The target is a DUF3997 domain-containing protein from Gammaproteobacteria.

Target sequence: MKKVFFSIIIVFLVSCDYGVEWKDRPYEVIWIDTSDNRTLNREVDENTSIGRVEAEVIAVGSNQKYVVVKQKPVGGDSISFFYIEREKDGKYLNADEITQGPFTETRYLVLKSELGLPEFSKEF

Starting binder sequence: DEEQDQWYRNLERFAEIVRRMSVWDLRSYLIIIAHKMPQTESEEKKEEYRRWYELAFEELERKLAQ

Predicted starting complex, target first:
Amino acid sequence: MKKVFFSIIIVFLVSCDYGVEWKDRPYEVIWIDTSDNRTLNREVDENTSIGRVEAEVIAVGSNQKYVVVKQKPVGGDSISFFYIEREKDGKYLNADEITQGPFTETRYLVLKSELGLPEFSKEF
Amino acid sequence: DEEQDQWYRNLERFAEIVRRMSVWDLRSYLIIIAHKMPQTESEEKKEEYRRWYELAFEELERKLAQ
Repeated sequence: MKKVFFSIIIVFLVSCDYGVEWKDRPYEVIWIDTSDNRTLNREVDENTSIGRVEAEVIAVGSNQKYVVVKQKPVGGDSISFFYIEREKDGKYLNADEITQGPFTETRYLVLKSELGLPEFSKEF
Repeated sequence: DEEQDQWYRNLERFAEIVRRMSVWDLRSYLIIIAHKMPQTESEEKKEEYRRWYELAFEELERKLAQ
């Protein structure tokens, strides 16, 4: 029973589209189904990623120390900001252990100045 | 075996991550694995993906049943 359901579900999942729109290893912005369903993810290994920021990611940037994300939550109008400190991240951490945010724009600009967060380099 | 012991420790850590993922994250993760598994040359990595897939799928079922 489980093997039959497993096989059937894999066939349907392979029919769904996804793509990579930005990459600065081990981080990538991926869309699922439609191009506006974008998330930030971190590679666990060459073929597996774990989420860091949920949809809808609308801008991303990075430098040697940080990854930064601007997000407009699905069904909402408020813009949220996030950052990740690259050296503290690990491949088996959950987003709530490492991703900092959500921040308002006002709070984010203070953090940007204090920490030297990078500019957003890709907008979607 | 040191590699197998590391594999089981990684699986346990992944199971903990999966339990905290949303239904949306679980669905997205399963889609990504389904696309990446056929591209994987290593049988050891394919087995790892199968185990991770099973954990994520079981958790998705659990969350959808609520």

All structures and binding effects described here are computed, not measured.

## Variant 1: position 64

Changing the binder's leucine 64 to glutamate, in helix 3, leaves predicted binding essentially unchanged. The model cannot reliably place either version on the target, so there are no contacts to compare. The starting design remains the incumbent, the best design so far and the basis for the next variant.

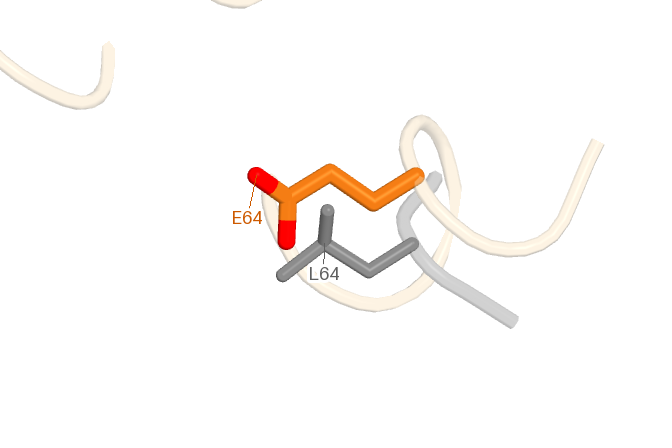
Leucine 64 to glutamate, with the old side chain gray and the new one orange; target residues, blue in other close-ups, are too distant to appear. Dashes in these pictures mark polar contacts in a single prediction; the text counts only contacts that most of the models share.

## Variant 2: positions 20 and 36

Arginine 20 to serine in helix 1, with lysine 36 to tyrosine in helix 2, is computed to be unfavorable. The binder gives up two positive charges, but without a dependable binding geometry the cause stays open. Neither substitution is kept.

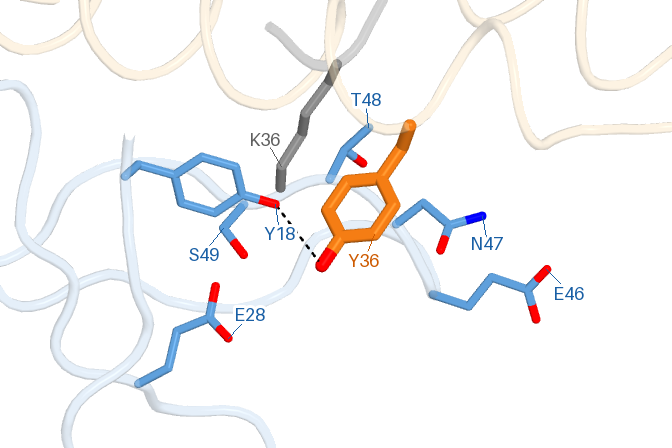
Lysine 36 to tyrosine, with target residues including Tyr18, Glu28 and Asn47.

## Variant 3: positions 17, 31 and 49

Isoleucine 17 to valine, isoleucine 31 to serine and tyrosine 49 to leucine together make no appreciable difference to predicted binding. Each helix receives a smaller side chain, yet the binder's placement stays uncertain. The incumbent stands.

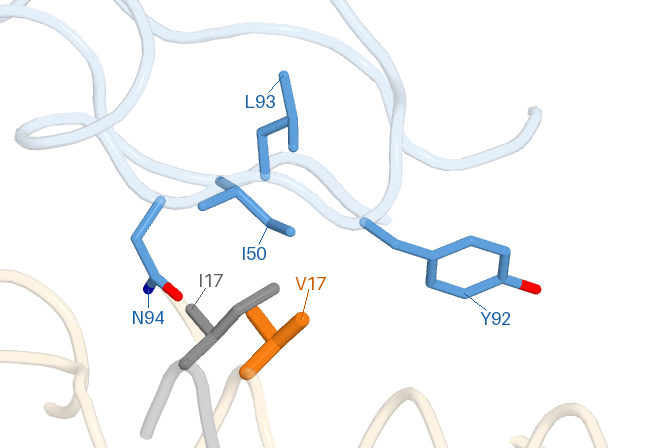
Isoleucine 17 to valine, with the target's Ile50, Tyr92, Leu93 and Asn94.

## Variant 4: positions 17, 53 and 58

With isoleucine 17 to threonine, tyrosine 53 to phenylalanine and glutamate 58 to glutamine, the design is about as likely to bind as before, by the model. Helix 1 gains a hydroxyl, while helix 3 loses a hydroxyl and a charge. No clear binding mode emerges, and the substitutions are dropped.

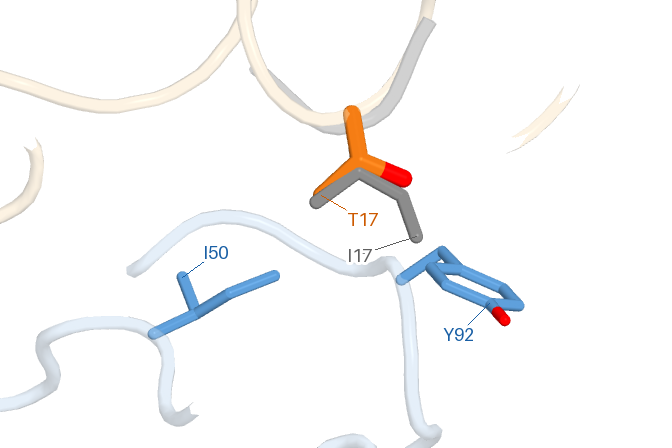
Isoleucine 17 to threonine, with the old binder superimposed on the new pose beside the target's Ile50 and Tyr92.

## Variant 5: positions 13, 27 and 32

Arginine 13 to lysine in helix 1, plus arginine 27 to lysine and isoleucine 32 to leucine in helix 2, is predicted to destabilize the complex. All three preserve charge or hydrophobicity while altering shape. No trustworthy contacts are available to explain the loss, and the incumbent stays.

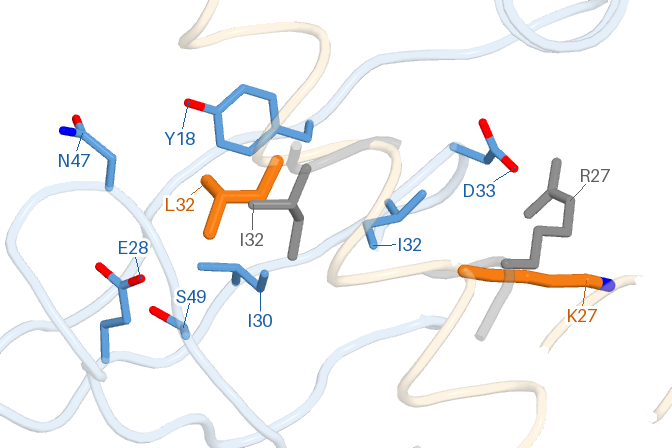
Isoleucine 32 to leucine and arginine 27 to lysine, with target residues including Tyr18, Ile30 and Asp33.

## Variant 6: position 49

On its own, tyrosine 49 to leucine is computed to be neutral. Exchanging this aromatic side chain of helix 3 for an aliphatic one does not settle the binder on the target, and the change is set aside.

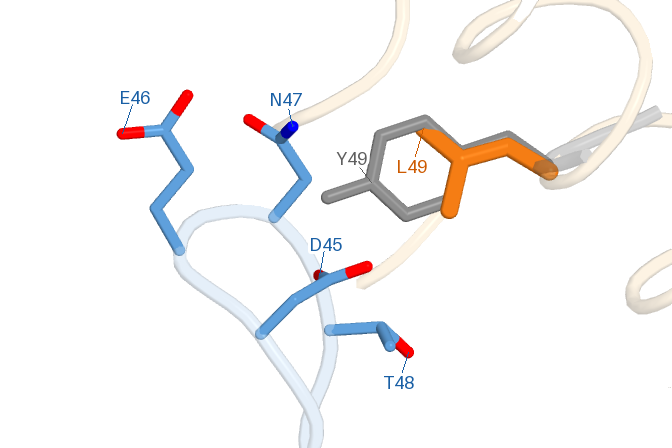
Tyrosine 49 to leucine, with the target's Asp45, Glu46, Asn47 and Thr48.

## Variant 7: position 58

Glutamate 58 to valine leaves the prediction about where it was. A small hydrophobic group replaces a charge on helix 3, but the binding geometry is still unresolved. The starting design remains the incumbent.

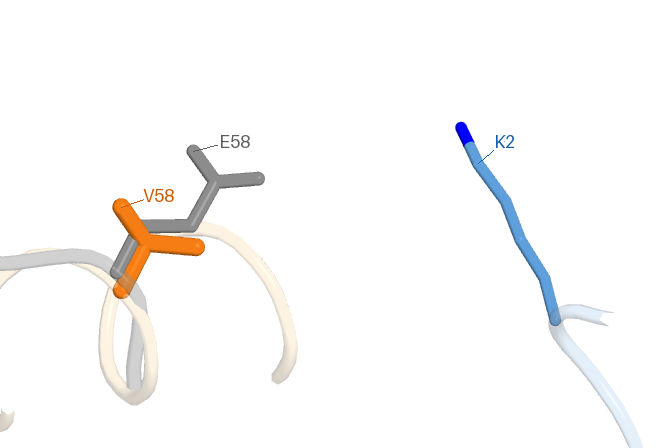
Glutamate 58 to valine, with the target's Lys2.

## Variant 8: positions 14, 29 and 36

Phenylalanine 14 to methionine, tyrosine 29 to phenylalanine and lysine 36 to serine are together predicted to stabilize the complex greatly. The binder now has a defined position. In helix 1, Met14 rests against the target's Val44 and Tyr92. In helix 2, Phe29 meets the target's Ile50, while Ser36 lies against the target's Asn47 and hydrogen-bonds to its backbone.

Each contact makes chemical sense. Flexible methionine can adapt to a hydrophobic surface, phenylalanine has no hydroxyl to bury against isoleucine, and short serine allows a close approach to a loop. Because the substitutions arrive together, none can be given the credit alone. This variant becomes the incumbent.

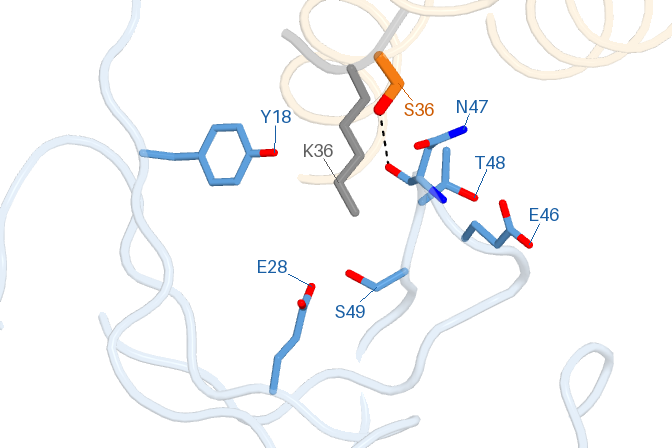
Lysine 36 to serine, with target residues including Tyr18, Asn47 and Thr48.

## Variant 9: positions 39, 40 and 52

With glutamine 39 to arginine, threonine 40 to valine and tryptophan 52 to arginine, the modelled interface improves. Position 39 in helix 2 has no lasting target contact in either form, and loop position 40 only grazes the target's Asn47 before and after. In helix 3, Trp52 lies against the target's Val44 and Thr48, whereas Arg52 forms a salt bridge with Asp45 and a hydrogen bond to Thr48.

Elsewhere, the binder's Arg20 gains a hydrogen bond to target Asn94, and its Trp24 gains packing against target Gly51 and Val53. A like-charge approach between binder Asp25 and target Glu54 disappears, as does the packing of binder Asn10 and Phe29 against target Tyr92 and Ile50, respectively. The new charge pair is a plausible source of the gain, though it is not isolated. All three substitutions are carried forward.

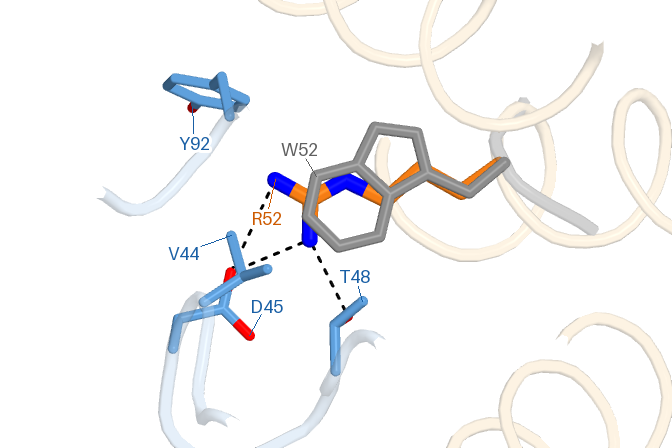
Tryptophan 52 to arginine, with the target's Val44, Asp45, Thr48 and Tyr92.

## Variant 10: positions 13, 32 and 50

Arginine 13 to methionine, isoleucine 32 to leucine and arginine 50 to phenylalanine make the design far less likely to bind, by the model. Met13 keeps the contact with target Tyr92, and Leu32 touches target Ile30 as well as Tyr18. In helix 3, Phe50 reaches target Lys3 and Phe6, where arginine has no steady partner.

However, the binder's Trp24 loses its packing against target Gly51 and Val53. The binder's Asp25 also loses a hydrogen bond to the Gly51 backbone and again approaches the negatively charged target Glu54. These losses may outweigh the added packing, although the responsible substitution is unknown. The incumbent is retained.

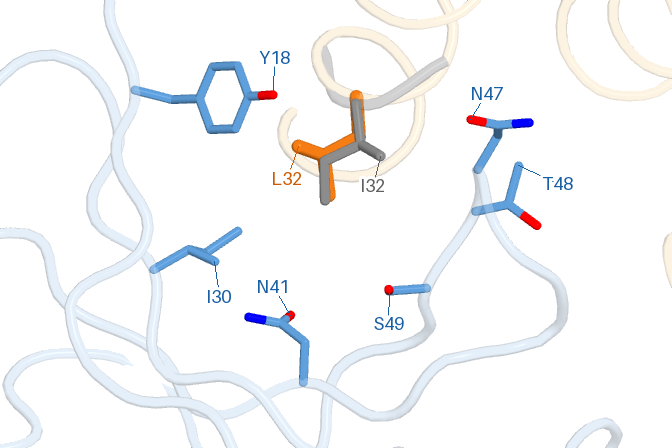
Isoleucine 32 to leucine, with target residues including Tyr18, Ile30 and Asn41.

## Variant 11: position 34

Alanine 34 to tyrosine, in helix 2, is computed to be neither favorable nor unfavorable. Alanine sits against the target's Leu13, while tyrosine merely brushes the neighboring Val14. The ring seems to be accommodated without finding much useful surface, and alanine stays.

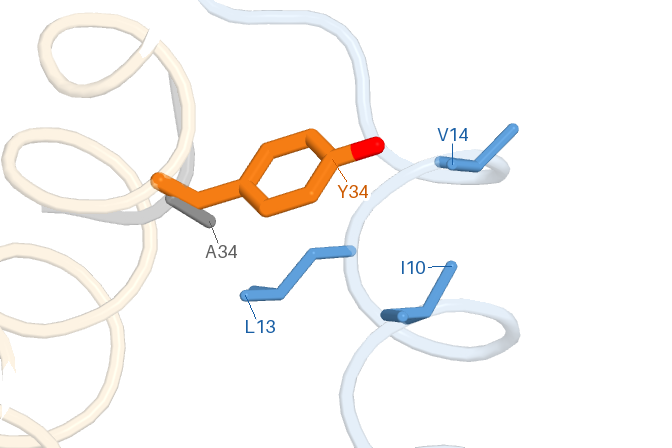
Alanine 34 to tyrosine, with the target's Ile10, Leu13 and Val14.

## Variant 12: positions 13, 53 and 58

With arginine 13 to isoleucine, tyrosine 53 to phenylalanine and glutamate 58 to arginine, the modelled interface deteriorates sharply. Ile13 still meets target Tyr92. Phe53 keeps tyrosine's contacts with Ile10 and Leu13 on the target's hydrophobic helix and adds Phe6 and Ile9. Position 58 has no persistent partner either way.

The binder's Ile17 loses its packing against target Asn94, and its Ser28 loses a hydrogen bond to target Asn41, but these changes hardly explain so large a decline. As in variant 10, position 13 loses its positive charge, which makes it a suspect without proving the case. The variant is discarded.

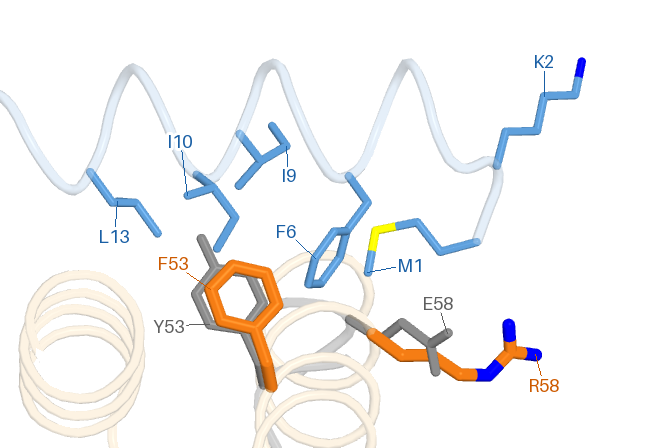
Tyrosine 53 to phenylalanine and glutamate 58 to arginine, with target residues including Phe6, Ile9, Ile10 and Leu13.

## Variant 13: position 28

Serine 28 to tryptophan, in helix 2, is predicted to destabilize the complex severely. Serine's hydrogen bond to target Asn41 gives way to packing against the target's Tyr18, Ile30 and Ile32. One helical turn away, the binder's Trp24 loses contact with target Gly51, Val53 and Glu54.

Here a single substitution is responsible. The likely reason is that the bulky ring changes how helix 2 sits, gaining local contacts at its neighbor's expense. Serine is kept.

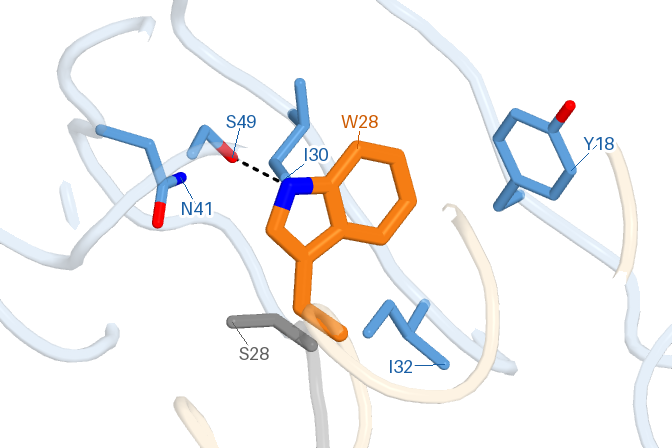
Serine 28 to tryptophan, with target residues including Tyr18, Ile30, Ile32 and Asn41.

## Variant 14: position 22

Serine 22 to glutamine, in the loop between helices 1 and 2, is computed to be favorable. Serine makes no consistent target contact, and the longer glutamine only just reaches the target's Glu54. So faint a contact does not explain the gain, and an effect on the loop's shape is only a possibility. Gln22 joins the incumbent.

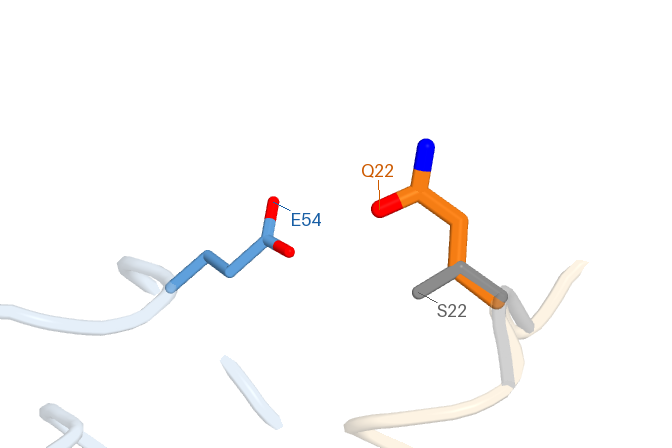
Serine 22 to glutamine, with the target's Glu54.

## Variant 15: position 13

Arginine 13 to lysine leaves the design about equally likely to bind, by the model. Both side chains lie against the target's Tyr92. Together with variants 10 and 12, this suggests that a long, positively charged residue suits that aromatic ring, though those variants carry other changes. The incumbent keeps arginine.

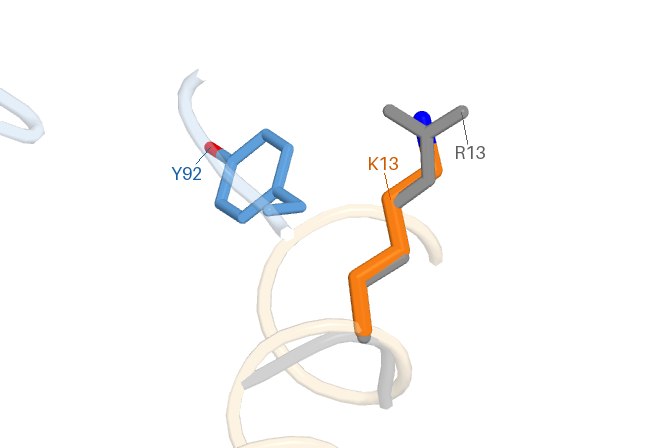
Arginine 13 to lysine, with the target's Tyr92.

## Variant 16: positions 17 and 49

Isoleucine 17 to valine with tyrosine 49 to leucine is predicted to stabilize the complex. Val17 retains packing against target Ile50 and Tyr92, and its backbone still hydrogen-bonds to Asn94, but packing against Leu93 and Asn94 is lost. Leu49 gives up tyrosine's hydrogen bonds to target Asp45 and Asn47 and touches only Asn47.

Meanwhile, the binder's Lys45 gains a salt bridge with target Asp45, perhaps because the smaller leucine leaves room. The bond from binder Ser28 to target Asn41 disappears, so it seems dispensable, which supports bulk as the problem in variant 13.

Both substitutions are kept. They bring no benefit in variant 3, nor does Leu49 in variant 6, possibly because such adjustments matter only once the binder has a defined position.

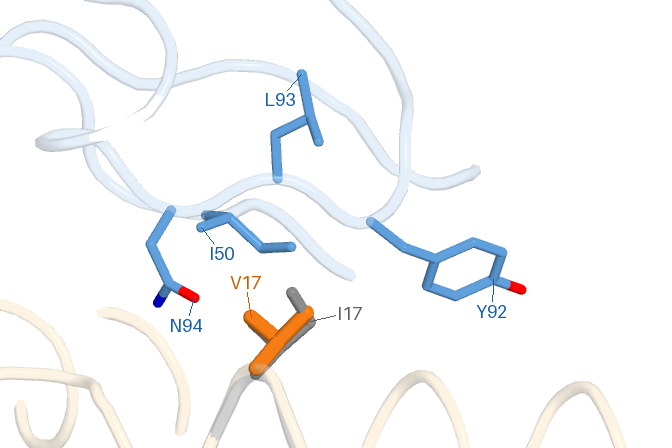
Isoleucine 17 to valine, with the target's Ile50, Tyr92, Leu93 and Asn94.

## What the predictions favor

Variant 16 is the best design overall, with a confidently modelled interface and far better predicted binding than the start.

Final binder sequence: DEEQDQWYRNLERMAEVVRRMQVWDLRSFLIIIAHSMPRVESEEKKEELRRRYELAFEELERKLAQ

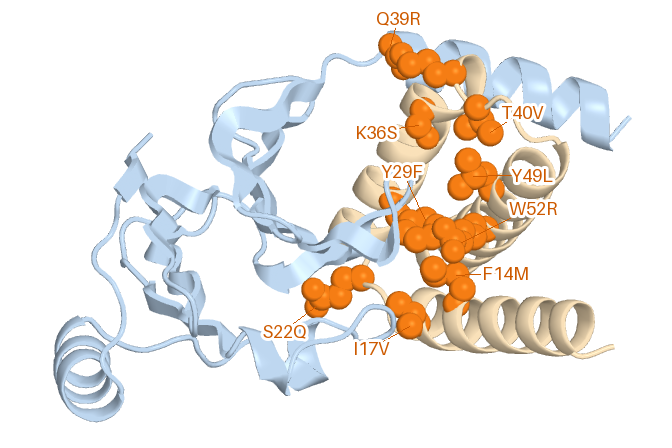
The final complex, with the target pale blue, the binder pale orange and side chains that differ from the start as orange spheres.

On the binder's helix 1, the predictions favor moderately sized hydrophobic residues at 14 and 17, facing the target's Val44, Ile50 and Tyr92. Arginine or lysine suits position 13, and Arg20 pairs with the target's Asp96 and Glu97.

On helix 2, they favor a large aromatic at 24 against target Gly51 and Val53, with Asp25 bonding to the target backbone and Arg27 pairing with target Asp33. Phe29 meets target Thr48, while Ile31, Ile32 and His35 cover the patch around target Tyr18. Small polar side chains suit positions 28 and 36, and glutamine is preferred to serine at 22 in the preceding loop.

On helix 3, the model favors positive charges at 45 and 52 around the target's Asp45, with leucine at 49. The aromatic Tyr53 and Phe57 lie along the target's hydrophobic N-terminal helix.

The predictions argue against bulk at binder position 28 and, less certainly, against an uncharged residue at 13 or leucine at 32. They also disfavor extra hydrophobic contact that comes at the cost of the binder's Trp24 packing.